Antibody variants against mouse laminin subunit gamma-3

Target, laminin subunit gamma-3 (Lamc3): HIRSDFRHGAGGWQIRSMGVSKRPLQWSQSGLLLGLRGGEELSAPKKFLGDQRLSYGQPVILTLQVPPGGSPPPIQLRLEGAGLALSLRPSSLPSPQDTRQPRRVQLQFLLQETSEEAESPLPTFHFQRLLSNLTALSIWTSGQGPGHSGQVLLCEVQLTSAWPQRELAPPASWVET

Starting antibody Fv: VH: EVQLVESGGGLVQPGGSLRLSCAASGFTVSRYWMNWVRQAPGKGLEWVSFISSGGSTHYASWAKGRFTISRDNSKNTLYLQMNSLRAEDTAVYYCAREGRSWFESFDIWGQGTLVTVSS VL: AYDMTQSPSTLSASVGDRVTITCQASQSIGSWLAWYQQKPGKAPKLLIHKASSLESGVPSRFKGSGSGTEFTLTISSLQPDDFATYYCQQYYSFDNVDHAFGGGTKVEIK

A model of the two together, with the target as the first chain:
């Protein structure tokens, strides 16, 4: 699997915006300050890109720290690859018990057609083609205004693989048809 | 042709149980976040419960422990199991589909099924 | 908690009037607010999502505005079909759905 935990910096993640100059990421030992505005995306570094077909049917896992009284913001995971693009919504949320204390929450984005948003569904072979040459992986959220979420931290991003051990090349035996 | 149809409502005594069904047609239930919303007679809407596309379940604080949301993907049907019913649970219960993106909120609603909890 | 408070609870108006309904969230919900219309004996109908985006088939006289904690639904020229009850709903938080709908505003003929 591939991971960013942000303990030593922004890990190569960048804010991207369509209409204005880039602004700097704010980070701490506990994570990235997740304060994106409309039109902004948090773009993943190269280690998350390229041939990621071994992650098909596996989750991307975001670990957030949510302040007391708050909730995880709505988040889309956006993928681009092989000339295709799609957006995913979370497939699983934990059921938190206590909102009076800061808490860690994991959002899971299953890399499978069942997680696609209605406006951009793709056929199965297009999803796997997209993952064969992933050119962008980004986090998008809106509604992160001052006063409601300036304290939500992104603590970890993990791309899960069917091959938990590192290898020089992924075996093609289960991906080839 | 997208449609949701609730059933299973009726009269039940306090402390009783009831299972509501919501049959979906024109779309696959497991690809959407699905919801139960209720409305007591003459009152407003109240979000009861939802199940995510990945199967995680969530409840209003007053429903947790008494109500259970579930689905049967082979029947394309959503359920609400209601236990330990009280008079204040008397309401029309709607199922509703959340649109495939967070942009659309509850885009498709059923017609509702009435649950009456009375001695 | 993302509690929605809606006002007024009842509003009397005549055909052709401009009508404004207000919702307030106890914490910022960004633009994650929906407006629904409900007629007696019917299921709610989604009018506006994401605070200001009209659903397909909804007349342009309906306008949603606001962000953060304050939101409005405006009907620019009330029509006979618009006498109904209107609800706002936050859909920012899915881990706390208590009081996610406003209490409703019944728009009645004057």
């Amino acid at each position: 699997h591939i991971r960013s935990d942000f303990r030593h910096g922004a890990g190569g993640w960048q804010i991207r915006s369509m209409g204005v100059s880039k602004r700097p990421l704010q980070w701490s030992q506990s994570g990235l300050l997740l304060g994106l505005r409309g039109g902004e995306e948090l773009s993943a570094p190269k280690k998350f890109l390229g041939d990621q077909r071994l992650s098909y049917g596996q989750p991307v896992i975001l670990t957030l720290q949510v302040p007391p009284g708050g909730s995880p913001p709505p988040i889309q995971l956006r993928l681009e690859g092989a000339g295709l693009a799609l957006s995913l919504r979370p497939s699983s949320l934990p059921s938190p018990q206590d909102t009076r204390q800061p808490r860690r929450v994991q959002l899971q984005f299953l890399l499978q057609e069942t997680s696609e948003e209605a406006e951009s569904p793709l056929p199965t072979f297009h999803f796997q083609r997209l993952l064969s040459n992933l050119t962008a992986l980004s986090i998008w959220t809106s509604g992160q205004g001052p006063g409601h979420s300036g304290q939500v931290l992104l603590c970890e991003v993990q791309l899960t693989s069917a091959w938990p051990q590192r290898e020089l090349a992924p075996p093609a035996s289960w991906v080839e048809t | 042709e997208v449609q949701l149809v609730e059933s299973g409502g009726g009269l039940v005594q306090p402390g009783g149980s009831l299972r509501l069904s919501c049959a979906a047609s024109g779309f696959t239930v497991s690809r959407y976040w699905m919801n139960w919303v209720r409305q007591a007679p003459g009152k407003g809407l109240e979000w009861v419960s939802f199940i995510s596309s990945g199967g995680s379940t969530h409840y209003a604080s007053w429903a947790k422990g008494r109500f259970t949301i579930s689905r049967d993907n082979s029947k394309n049907t959503l359920y609400l199991q209601m236990n330990s019913l009280r008079a204040e649970d008397t309401a029309v219960y709607y199922c509703a589909r959340e649109g495939r993106s967070w942009f659309e909120s509850f885009d498709i609603w059923g017609q509702g099924t009435l649950v009456t909890v009375s001695s | 908690a993302y509690d929605m408070t809606q006002s007024p609870s009842t509003l009397s108006a005549s055909v052709g009037d401009r009508v404004t309904i207000t919702c307030q969230a106890s914490q910022s919900i960004g633009s994650w607010l929906a407006w629904y219309q409900q007629k007696p004996g019917k299921a709610p109908k989604l009018l506006i999502h994401k605070a200001s985006s009209l659903e397909s088939g909804v007349p342009s006289r309906f306008k949603g505005s606001g962000s953060g904690t304050e939101f409005t639904l405006t009907i620019s020229s009330l029509q006979p079909d618009d006498f109904a009850t209107y609800y706002c709903q936050q859909y920012y938080s899915f881990d706390n759905v208590d009081h996610a709908f406003g209490g409703g505003t019944k728009v009645e003929i004057k």

The site consists mostly of two target loops, Gly69 to Pro74 and Arg89 to Pro96, along with Arg103 on a strand. The light chain faces mainly the first loop and the heavy chain the second. Binder residues carry H: (heavy) or L: (light), target residues have no prefix, and numbering is sequential along each chain. Every structure and binding effect described here is computed rather than measured.

1. Q: Would the binder be predicted to bind better or worse after H:His58Trp, in CDR-H2?
A: Neither, it should be similar. Histidine rests against Leu93. Tryptophan gives that up to lie along Pro94, Ser95 and Pro96 and hydrogen-bond to the Pro94 backbone. The pose moves and three light-chain hydrogen bonds disappear, so gains and losses may cancel. The start remains the working design.

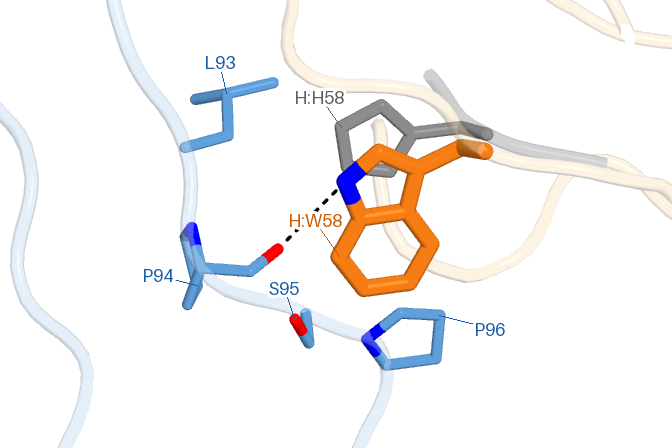
H:His58Trp beside Leu93 to Pro96, with the old side chain gray, the new one orange and target residues blue. Here and below, any dashes link polar atoms that lie close in one sampled model; the text follows the consensus of the predictions, so the two can differ.

2. Q: Is the CDR-H2 variant H:Ser56Met a stronger predicted binder than the working design?
A: No, far weaker. Serine hydrogen-bonds to the Leu93 backbone, whereas with methionine no reliable complex emerges. A long side chain without a hydroxyl probably fits poorly so near the loop. Serine stays.

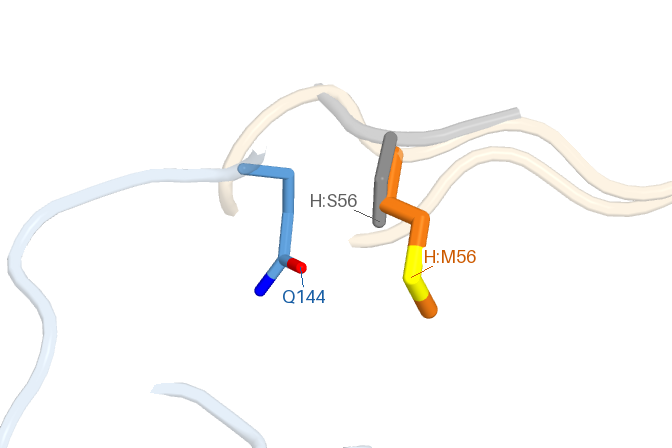
H:Ser56Met with Gln144, the old binder overlaid on the new pose.

3. Q: Does H:His58Tyr tend to improve or spoil modelled binding?
A: It improves it greatly and joins the working design. Tyrosine keeps the Leu93 contact, reaches Pro96 and hydrogen-bonds to the Pro94 backbone, apparently combining what histidine and tryptophan offer separately. H:Ser52 and H:Ser56 also settle against Leu93, and H:Phe103 against Ser142.

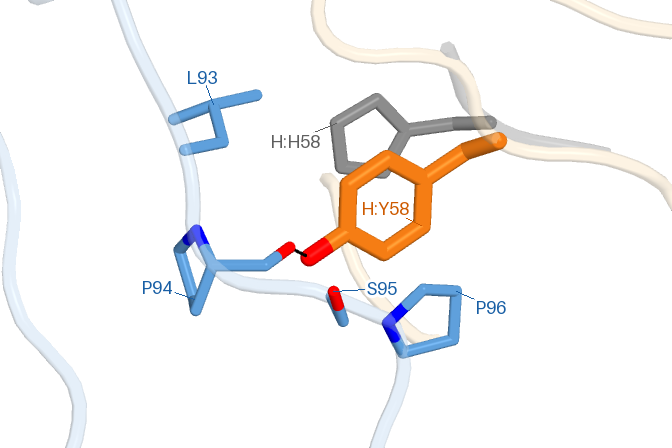
H:His58Tyr beside Leu93, Pro94, Ser95 and Pro96.

4. Q: Should we expect better or worse binding after H:Ser52Gly, in CDR-H2?
A: Far worse, by the prediction. Serine bonds to the Ser91 backbone and touches Leu93. Glycine has no side chain for either job and may loosen the CDR, which could explain why the binder cannot be placed with confidence. Serine is kept.

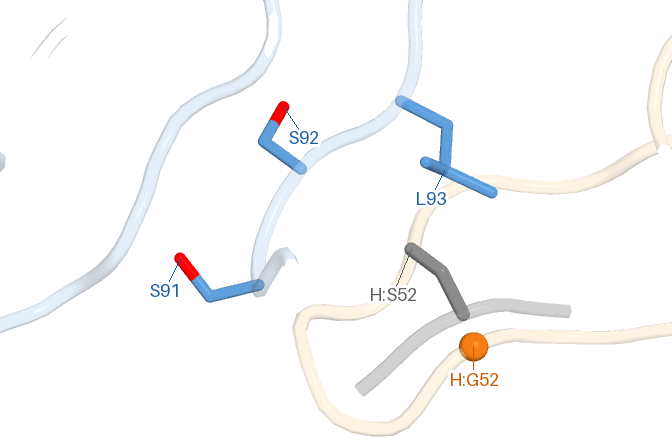
H:Ser52Gly beside Ser91, Ser92 and Leu93.

5. Q: Is H:Trp33Phe, in CDR-H1, computed to bind more strongly than the working design?
A: No, more weakly. Tryptophan lies against Arg89, Pro90 and Leu93 and donates a hydrogen bond to the Pro90 backbone. Phenylalanine, smaller and without a donor, retains only Leu93. Arg89 gains bonds to the binder's backbone but loses its salt bridge with H:Glu98 and sits near the like-charged H:Arg100. The mutation is dropped.

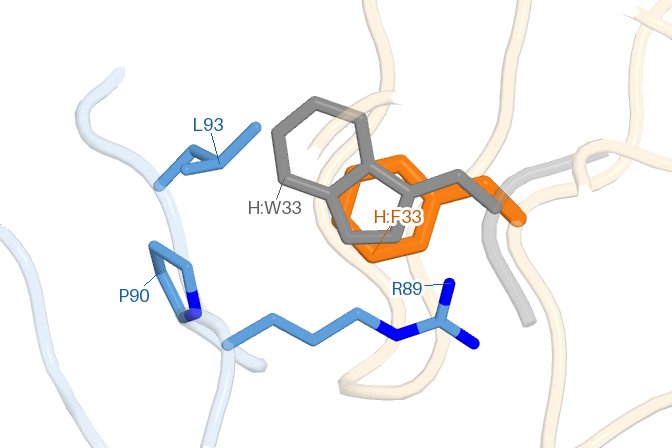
H:Trp33Phe beside Arg89, Pro90 and Leu93.

6. Q: Does H:Trp33His tend to help or harm predicted binding?
A: It harms it badly and is set aside. No dependable pose is found. Histidine can donate a hydrogen bond, but its small ring probably cannot reach the Pro90 backbone while covering Arg89 and Leu93 as tryptophan does.

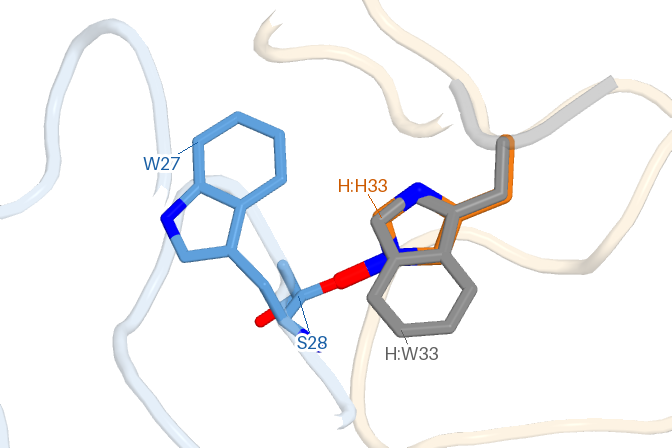
H:Trp33His with target Trp27 and Ser28, the old binder overlaid on the new pose.

7. Q: Would modelled binding be better or worse after H:Tyr58Phe?
A: Far worse, apparently. The ring still meets Leu93 and Pro96, but removing the hydroxyl removes the bond to Pro94. The binder shifts, and H:Trp33 loses its hold on Pro90. New contacts with Glu119 do not seem to compensate. Together with steps 1 and 3, this suggests that the position needs both the Pro94 bond and the Leu93 contact. Tyrosine stays.

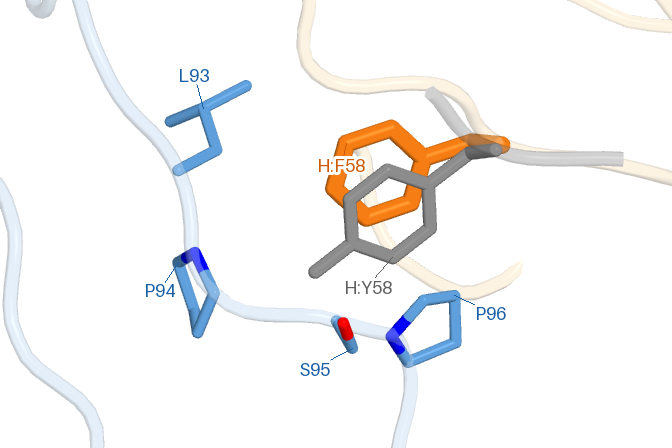
H:Tyr58Phe beside Leu93, Pro94, Ser95 and Pro96.

8. Q: Is the H:Trp33Tyr variant a stronger predicted binder than the working design?
A: Yes, slightly, and it is carried forward. Tyrosine no longer packs against Pro90, but preserves the bond to its backbone and the contacts with Arg89 and Leu93. L:Trp32 gains a hydrogen bond to Ser142, while a few packing contacts lapse elsewhere. A large aromatic bearing a donor seems to suit this spot, though the contacts do not clearly explain tyrosine's edge.

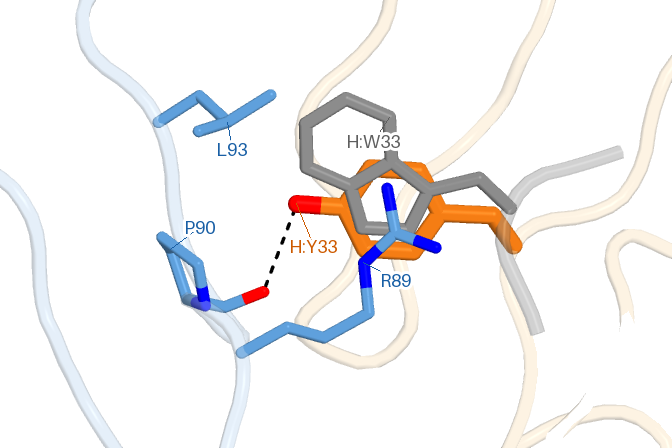
H:Trp33Tyr beside Arg89, Pro90 and Leu93.

9. Q: Is L:Asp95His, in CDR-L3, expected to improve or spoil binding?
A: It is expected to spoil it severely. Aspartate hydrogen-bonds to Ser71 and forms a salt bridge with Arg103. Histidine holds on to Ser71 but has no negative charge for the arginine. The pose changes, with CDR-H1 gaining contacts at Ser115 and Glu116 as L:Trp32 leaves Pro74. The working design is unchanged.

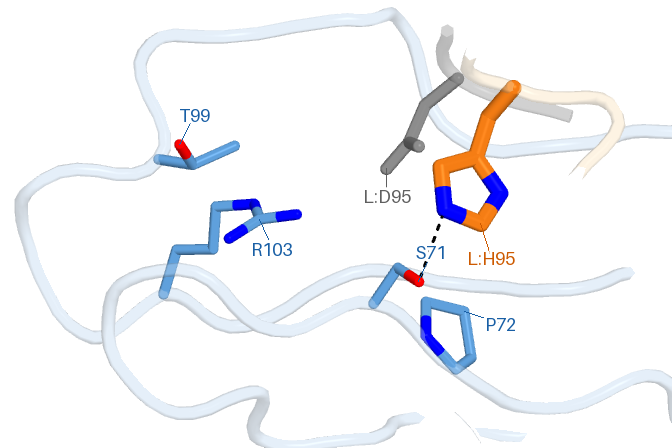
L:Asp95His among Ser71, Pro72, Thr99 and Arg103.

10. Q: Would the binder be predicted to do better or worse after H:Arg100Asn, in CDR-H3?
A: Neither, it should bind much as before. Arginine only grazes Glu117 and Pro121, while asparagine rests on Arg89 and bonds to Ser115. H:Arg31 gains a salt bridge with Glu113, but H:Trp102 parts from Gln76 and Trp140. The exchange looks roughly even, and arginine remains.

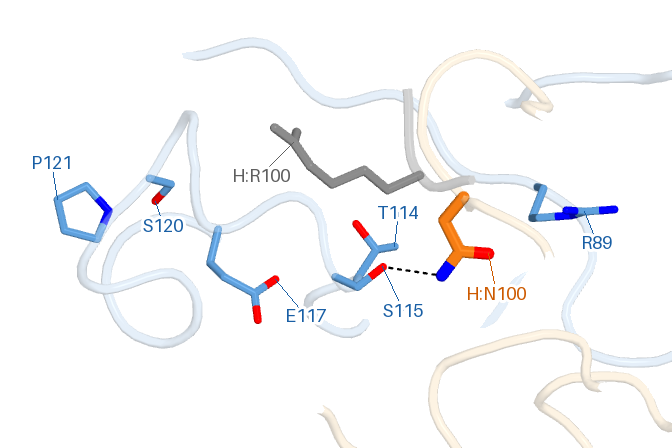
H:Arg100Asn near Arg89, Ser115, Glu117 and Pro121.

11. Q: Is the L:Asp95Met variant a stronger modelled binder than the working design?
A: No, weaker. Methionine touches Pro72 but forfeits both the Ser71 bond and the Arg103 salt bridge, and H:Glu98 loses its pairing with Arg89. Nonpolar contact alone seems a poor substitute for the acid, so the mutation is not kept.

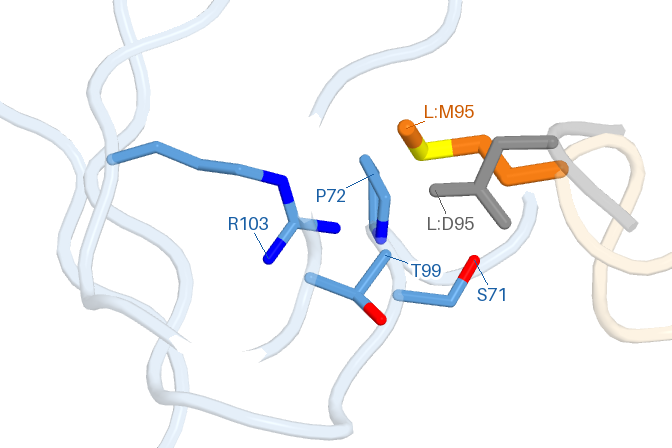
L:Asp95Met among Ser71, Pro72, Thr99 and Arg103.

12. Q: Does L:Asp95Glu tend to improve or spoil computed binding?
A: It tends to improve it, and enters the working design. Glutamate retains the Ser71 bond and the Arg103 salt bridge while adding contacts with Pro72 and Thr99. Its extra methylene plausibly supplies packing without sacrificing the charge that histidine and methionine lack.

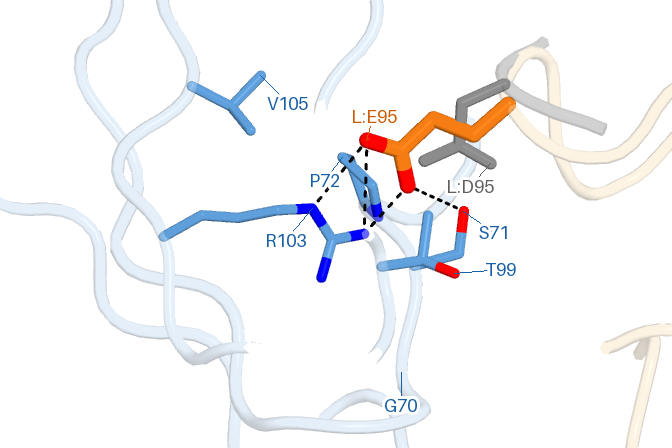
L:Asp95Glu among Ser71, Pro72, Thr99, Arg103 and Val105.

13. Q: Would predicted binding be better or worse after H:Trp102Glu, in CDR-H3?
A: Neither, it comes out about the same. Tryptophan lies against Pro74 and Arg89 in the working design, whereas glutamate scarcely reaches Gln76. New contacts from H:Thr28 and H:Arg31 to Glu116, including a salt bridge, may offset the loss. Tryptophan is retained.

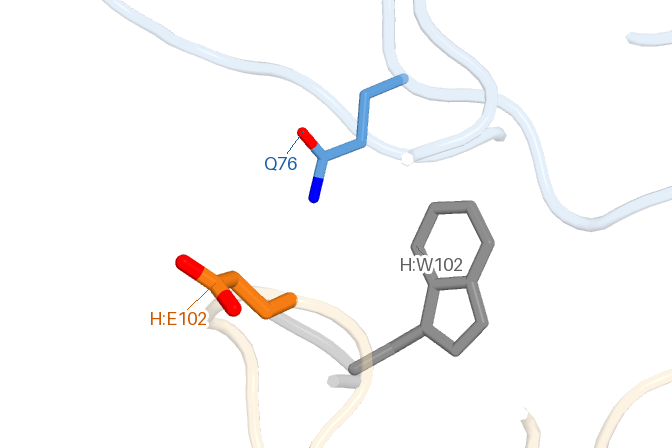
H:Trp102Glu with Gln76, the old binder overlaid on the new pose.

14. Q: Is H:Tyr33Gln expected to bind more strongly than the working design?
A: No, far more weakly, and it yields no trustworthy pose. Glutamine can donate a hydrogen bond, as tyrosine does to Pro90, but has no ring to set against Arg89 and Leu93. As with histidine, a donor alone appears insufficient. Tyrosine stays.

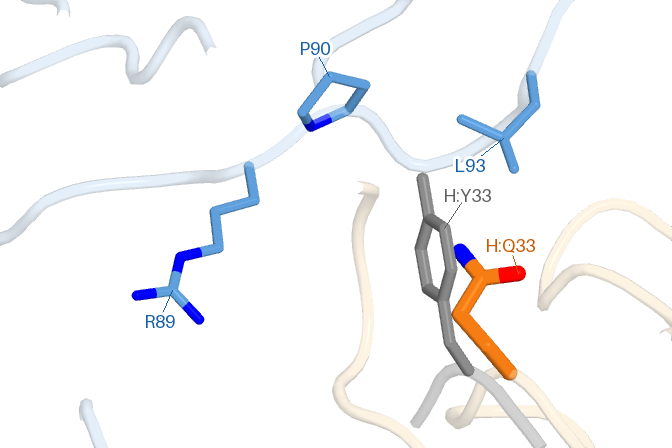
H:Tyr33Gln beside Arg89, Pro90 and Leu93.

The best design overall comes from step 12. It carries H:Trp33Tyr, H:His58Tyr and L:Asp95Glu, has a confidently modelled interface, and is predicted to bind far better than the start.

Final design: VH: EVQLVESGGGLVQPGGSLRLSCAASGFTVSRYYMNWVRQAPGKGLEWVSFISSGGSTYYASWAKGRFTISRDNSKNTLYLQMNSLRAEDTAVYYCAREGRSWFESFDIWGQGTLVTVSS VL: AYDMTQSPSTLSASVGDRVTITCQASQSIGSWLAWYQQKPGKAPKLLIHKASSLESGVPSRFKGSGSGTEFTLTISSLQPDDFATYYCQQYYSFENVDHAFGGGTKVEIK

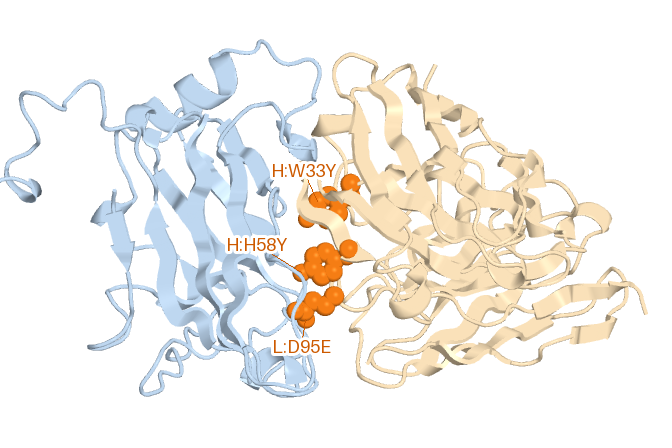
The whole final complex, with the target pale blue, the binder pale orange and side chains that differ from the start as orange spheres.

The predictions favor a binder that surrounds Leu93 and hydrogen-bonds to the backbone of its loop. That means tyrosine at H:58 to reach Pro94, tyrosine or tryptophan at H:33 to reach Pro90, and serines at H:52 and H:56 for Ser91 and Leu93. On the light chain they favor an acid at L:95, preferably glutamate, to engage Ser71 and Arg103 together. H:100 and H:102 look more tolerant, though each is tested with only one mutation. The predictions argue against smaller or donor-free side chains at H:33, removing the hydroxyl at H:58, glycine at H:52, methionine at H:56, and losing the negative charge at L:95.